Side-chain changes in a minibinder against an iron-sulfur cluster assembly accessory protein

The starting design was a helical minibinder of 67 residues, which laid its first two helices against the iron-sulfur cluster assembly accessory protein of Liberibacter africanus. All structures and shifts in binding described here were computed, and none was checked by experiment.

Target sequence: MPMIKITDAAAMQIKHILESNSDKKALRIAINGGGCSGFSYKFDLESERYDDDVVFEKDGAQIFIDKKSLPYLINSEVDFVDNFLSKSFQIRNPNAKSNCGCGTSFSI

Starting design: SREEMKEMLAQARAIMEDYVEDGYYDLMFMFYERMKEFFRDNIEDEEIYKELVRELEEIYEEVLKNR

Here is the predicted structure of the unmutated complex.
Amino acid sequence: MPMIKITDAAAMQIKHILESNSDKKALRIAINGGGCSGFSYKFDLESERYDDDVVFEKDGAQIFIDKKSLPYLINSEVDFVDNFLSKSFQIRNPNAKSNCGCGTSFSI
Amino acid sequence: SREEMKEMLAQARAIMEDYVEDGYYDLMFMFYERMKEFFRDNIEDEEIYKELVRELEEIYEEVLKNR
Repeated sequence: MPMIKITDAAAMQIKHILESNSDKKALRIAINGGGCSGFSYKFDLESERYDDDVVFEKDGAQIFIDKKSLPYLINSEVDFVDNFLSKSFQIRNPNAKSNCGCGTSFSI
Repeated sequence: SREEMKEMLAQARAIMEDYVEDGYYDLMFMFYERMKEFFRDNIEDEEIYKELVRELEEIYEEVLKNR
């Protein structure tokens, strides 16, 4: 039972992206200001794990989260949504007052 | 399982110790509060939940005390 949940869809998408980006090894999730609650999520492809990173893994997909971002992500779910309108990673917190998908999207 | 709970508490201790080492006391407190919420939302057995919260609180206090 991990403190951050990764859906099957998110894990599959991470592995898919990394297959096309052989110099990268993980998805980095970080918190910066400017979201609906004063914070937003940022998603990047990362080639290096730093000393202050915590690693979460599902089915061979890795996510790196720095220690300053970690408290904001505890008990959250990382998902990937692919429908006719969007393709993006989404962060869901079941206890959040507002579920704003304010992260930086990126193209595949 | 008991091994999974022990590993999670050990991970939580290491993370909180790292926050204290760098002087990030507000982040450590936030992490501690969020971990209690995580236990509340994901541990169905009430006695296991109470034990995890109690052990987490002890770790939090020990980490602060040994600062």

At the centre of the interface, binder residues I15, M30, F31 and M35 covered a largely nonpolar patch formed by target M3, V54, L70, P71, Y72 and I74. On one side, binder D18, Y19, D22 and Y24 surrounded target K67. On the other, binder F38, D41 and N42 met target N75 and the target's N-terminal segment. Below, residues belong to the binder unless assigned to the target, and the baseline is the best design up to that step.

1. The change N42→I replaced a helix 2 asparagine that lay against target M1 and hydrogen-bonded to target K5 and N75. The variant ranked worse than the starting design and was dropped. Isoleucine kept the contact with target M1, but its hydrocarbon side chain could form neither hydrogen bond, which probably explained the loss.

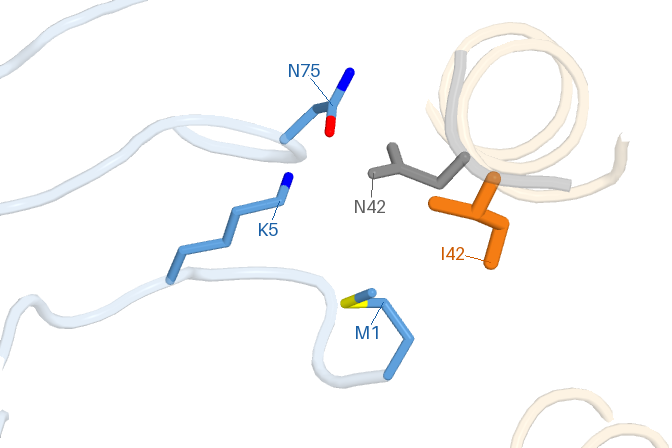
N42→I beside target M1, K5 and N75, with the old side chain gray, the new one orange and target residues blue. In every panel, a dashed line is a polar contact in that particular model; a bond that most other predictions lack is treated as absent in the text.

2. In helix 3, L52→V shortened a residue with no lasting target contact. The change was predicted to be neutral and was not kept. Valine also stayed clear of the target, and small contact gains by M8 and I15 brought no evident benefit.

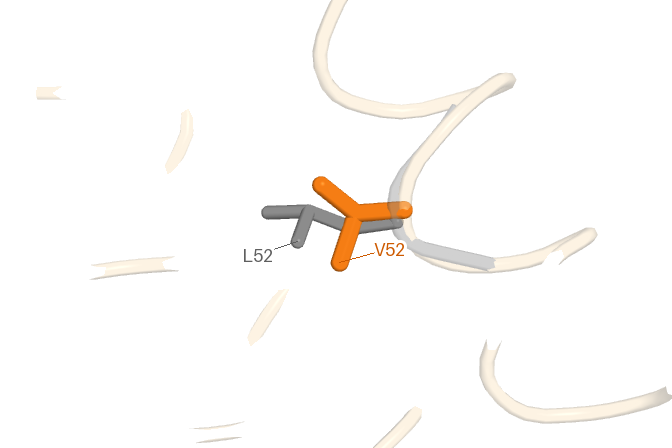
L52→V, with no target residue near enough to be drawn.

3. M30→G removed a helix 2 side chain that rested on target P71 and Y72. Predicted binding was weaker, so methionine stayed. Glycine only grazed target P71, and new hydrogen bonds from R34 and E37 did not compensate. Lost nonpolar contact was the likely cause, perhaps compounded by glycine's low helix propensity.

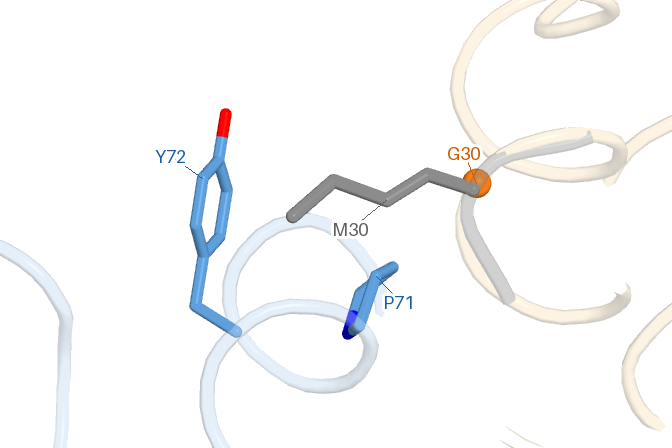
M30→G beside target P71 and Y72.

4. Q11→L altered a helix 1 glutamine in faint contact with target M3 and V54. The variant ranked level with the baseline and was set aside. Leucine settled against target M3, but this additional nonpolar contact apparently added little.

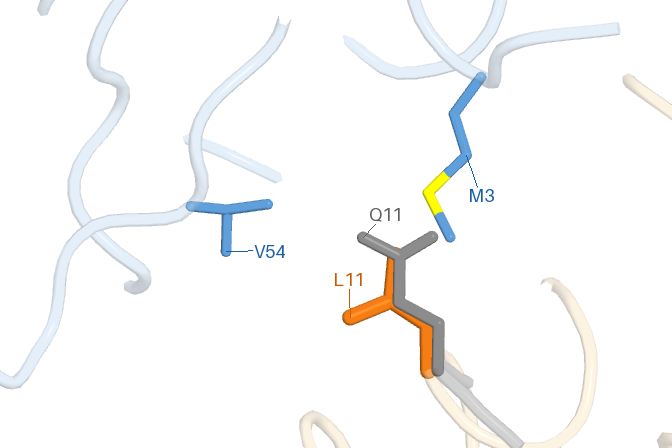
Q11→L beside target M3 and V54.

5. F31→M exchanged the helix 2 ring covering target L70, P71 and I74 for a flexible chain. Predicted binding was essentially unchanged, and phenylalanine was retained. Methionine reached the same residues, while contacts elsewhere grew at the target's N-terminus and thinned around I15 and Y24. A large nonpolar side chain thus seemed sufficient without being aromatic.

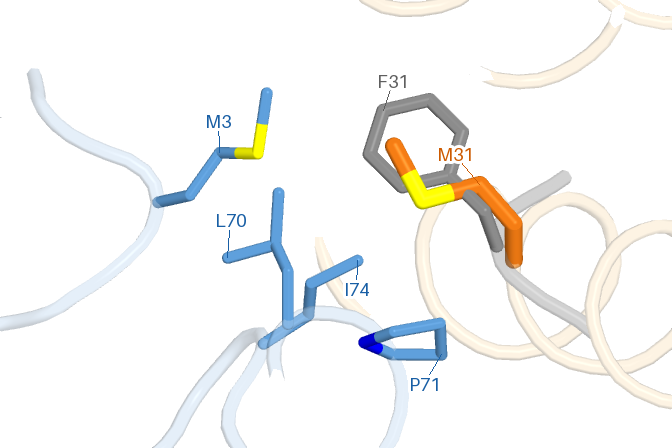
F31→M among target M3, L70, P71 and I74.

6. E37→Q removed the charge from a helix 2 residue that brushed target N75. The change was predicted to be neutral, leaving the baseline in place. Glutamine only skimmed target N75 and N95, consistent with a peripheral position.

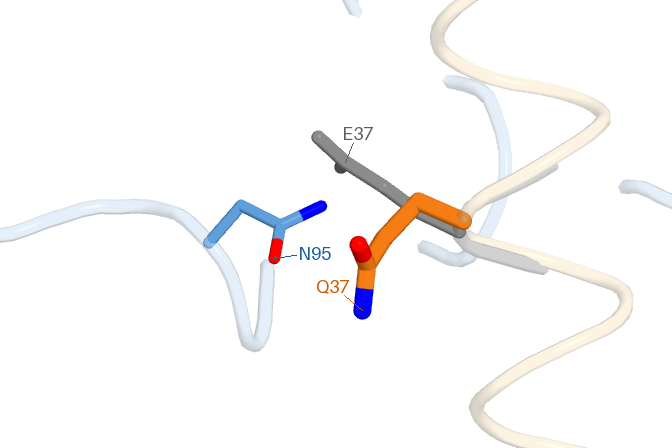
E37→Q near target N95.

7. D18→E lengthened a helix 1 aspartate that lay against target K67 and formed a salt bridge with it. The design ranked about the same and was not adopted. Glutamate scarcely reached the lysine, suggesting that this bridge was dispensable, possibly because D22 supplied another.

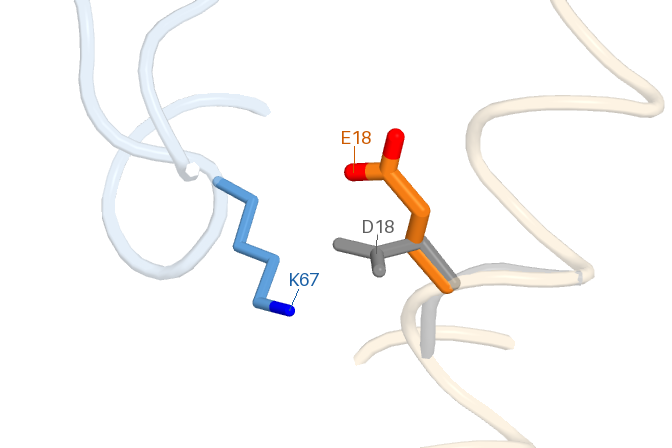
D18→E beside target K67.

8. Y19→V replaced a helix 1 tyrosine that contacted target K67 and P71 and hydrogen-bonded to that lysine's backbone. Predicted binding was far weaker, and the change was discarded. Valine lost the hydrogen bond and nearly all contact. Nearby, D22 moved its salt bridge from target K67 to K68, and Y24 lost its hydrogen bond to target K68. The tyrosine therefore appeared to organize its neighbours as well as to hold the target.

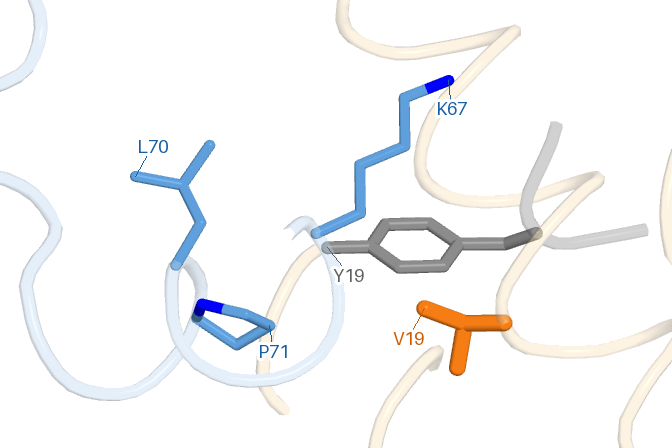
Y19→V beside target K67, L70 and P71.

9. Y19→W put a larger ring in place of the same tyrosine, next to target K67 and P71. This variant ranked far worse and was also discarded. Tryptophan touched both residues but made no backbone hydrogen bond, and the D22 salt bridge disappeared. Together with valine, it suggested that the site depended on tyrosine's particular shape and hydroxyl group.

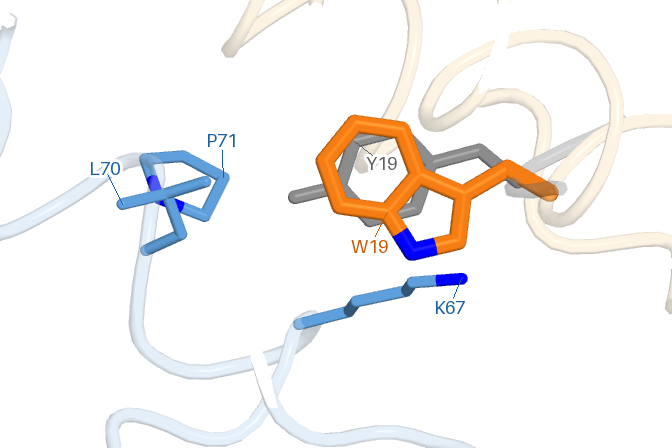
Y19→W beside target K67, L70 and P71.

10. D22→Q neutralized the other helix 1 aspartate paired with target K67. Predicted binding held steady, and the baseline stood. Glutamine made no persistent target contact. Exposed salt bridges often contribute little because water competes for both charges, which may have applied here.

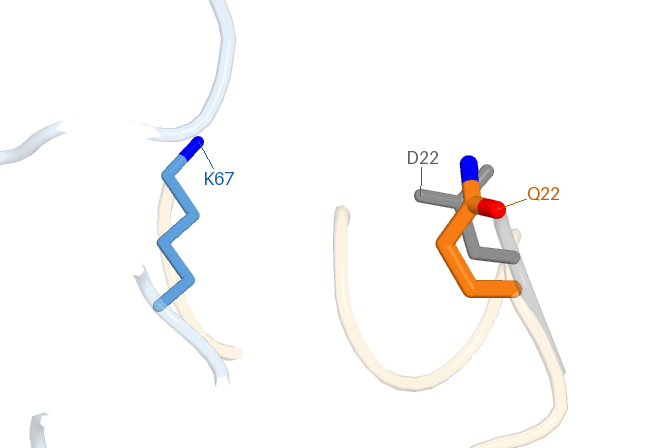
D22→Q beside target K67.

11. N42→F placed an aromatic ring where asparagine had touched target M1 and hydrogen-bonded to target K5 and N75. The change was predicted to be strongly deleterious and was rejected. Phenylalanine leaned on target K5 with neither bond. As with isoleucine, the missing polar interactions were the probable cause, and the extra bulk may have deepened the penalty.

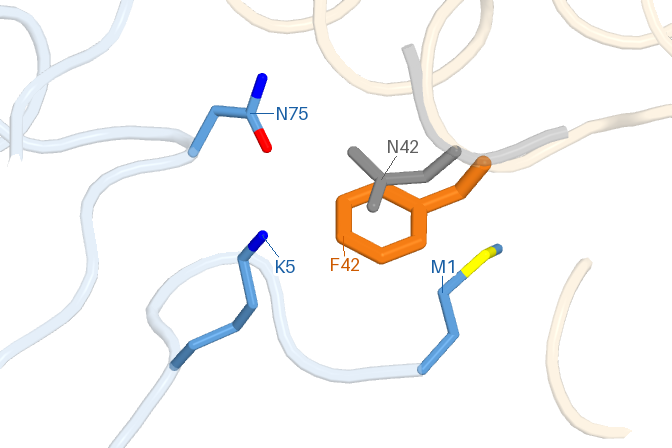
N42→F beside target M1, K5 and N75.

12. F38→A cut back a helix 2 ring that contacted target M1, P2, M3 and N75. The variant ranked better and became the baseline. Alanine touched only target N75, but M8, I15 and F31 all gained contact with target M3. Removing the ring may have let that methionine settle into the binder's nonpolar face, so a side chain with many contacts could still have been an obstacle.

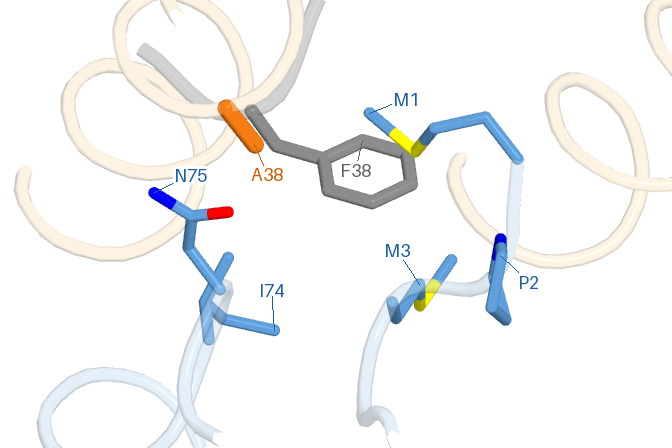
F38→A among target M1, P2, M3, I74 and N75.

13. With A38 in place, D18→E again extended the aspartate that bridged to target K67. It was predicted to be neutral and was not carried forward. Glutamate made only glancing contact with the lysine, as in step 7, again implying that the bridge mattered little.

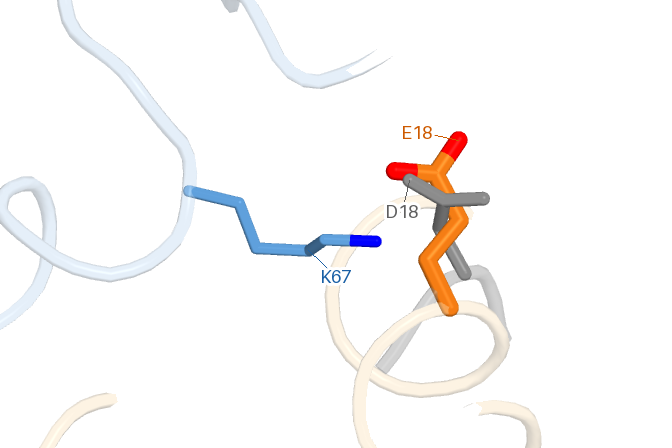
D18→E beside target K67, in the design carrying A38.

14. F31→Y added a hydroxyl to the ring that now contacted target M3 as well as target L70, P71 and I74. Predicted binding was weaker, and phenylalanine stayed. Tyrosine kept the other partners but lost target M3, as did Q11 and I15. The polar group probably suited this nonpolar patch poorly and disturbed the methionine.

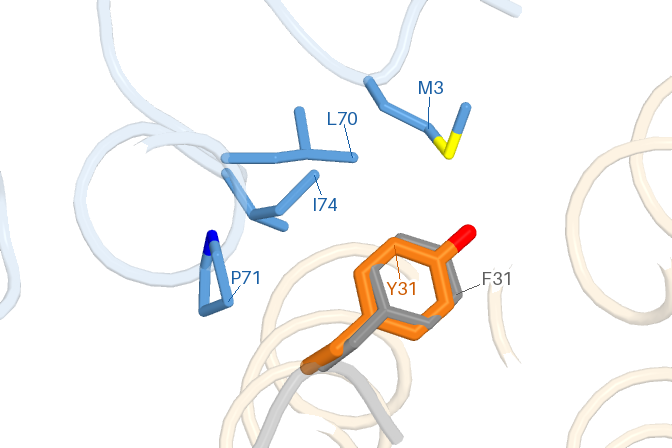
F31→Y among target M3, L70, P71 and I74.

15. F31→T substituted a small polar residue for the same ring amid target M3, L70, P71 and I74. The design ranked far worse than the baseline and was dropped. Threonine reached only target I74, and M8 and I15 each lost some contact, which presumably left the centre of the interface underfilled.

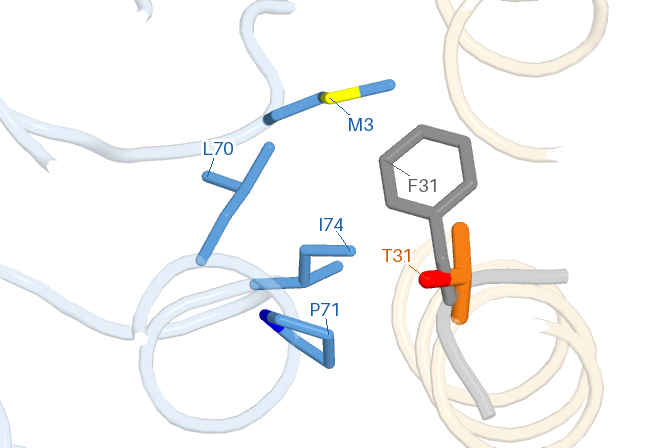
F31→T among target M3, L70, P71 and I74.

16. F31→V replaced the ring on this patch with a nonpolar residue shaped like threonine. The change was predicted to be strongly deleterious, so the baseline remained. Valine touched target P71 and I74 but missed target M3 and L70. Since methionine had been tolerated on the earlier baseline, insufficient reach was the likely problem, although β-branched residues also fit helices less well.

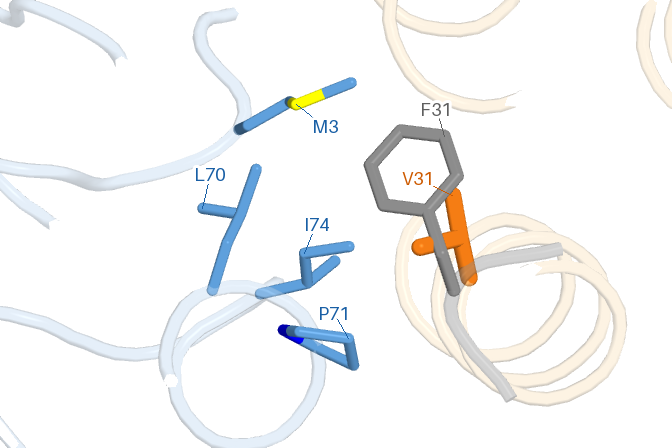
F31→V among target M3, L70, P71 and I74.

17. In the loop after helix 1, Y24→W enlarged a ring lying along target K67 and K68. The ranking hardly moved, and tyrosine was kept. Tryptophan contacted only target K68, suggesting that this edge tolerated some variation in ring shape.

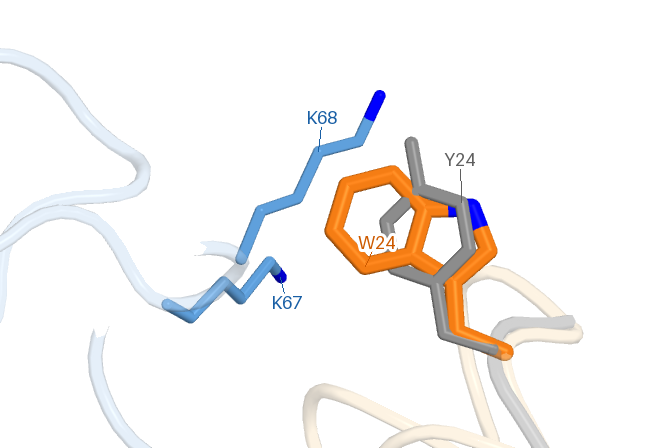
Y24→W beside target K67 and K68.

18. D18→S put a small, uncharged residue in place of the aspartate salt-bridged to target K67. Predicted binding was stronger, and the change joined A38 in the baseline. Serine engaged the lysine through both backbone and side-chain hydrogen bonding. Glutamate had given up the bridge without any gain, so the benefit probably came from these new bonds.

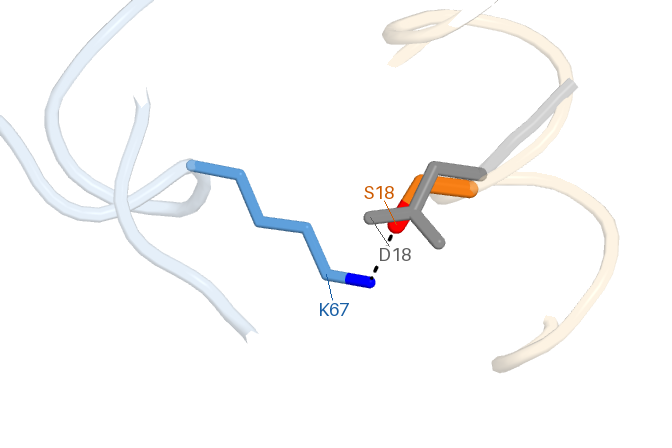
D18→S beside target K67.

19. On this baseline, E37→Q altered the glutamate at the fringe of target N75 and N95. The variant ranked about the same and was not retained. Glutamine had no sustained target contact, again suggesting that this position contributed little.

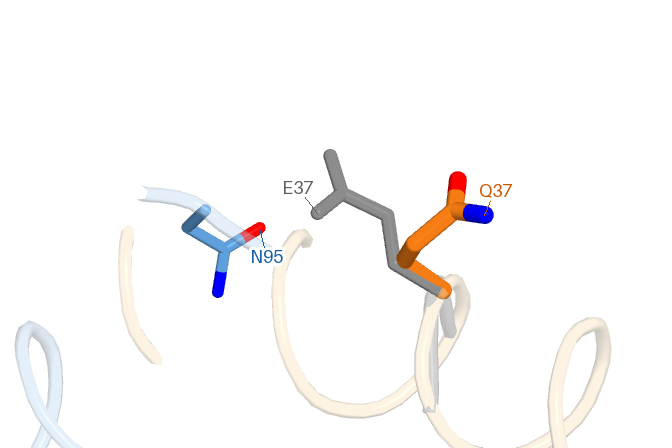
E37→Q near target N95, in the design carrying S18 and A38.

The best design overall combined F38→A and D18→S. It ranked better than the starting design, and its interface was predicted with confidence.

Final design: SREEMKEMLAQARAIMESYVEDGYYDLMFMFYERMKEAFRDNIEDEEIYKELVRELEEIYEEVLKNR

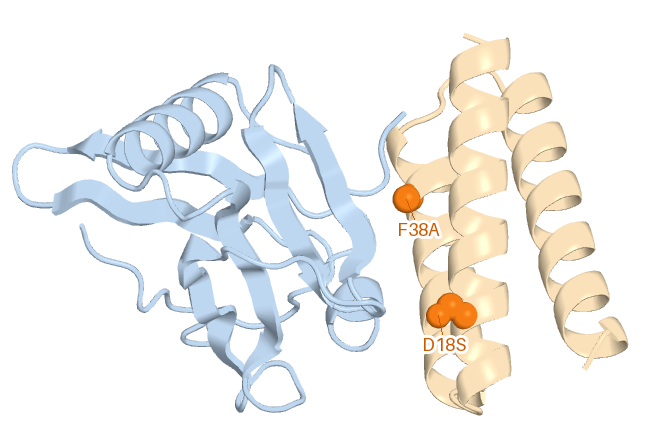
The final complex, with the target pale blue, the binder pale orange and the side chains from D18→S and F38→A as orange spheres.

Taken together, the predictions favored large nonpolar side chains over the target's central patch. Position 31 worked with phenylalanine or methionine against target L70, P71 and I74, and position 30 with methionine against target P71 and Y72. On either flank they favored specific hydrogen bonds: tyrosine at 19 and serine at 18 for target K67, and asparagine at 42 for target K5 and N75. Alanine was preferred at 38, apparently leaving room for target M3. Either salt bridge to target K67 could be spared individually, and the changes at 11, 24, 37 and 52 made little difference. By these predictions, the choices to avoid were short or hydroxyl-bearing residues at 31, glycine at 30, valine or tryptophan at 19, nonpolar residues at 42 and a bulky ring at 38.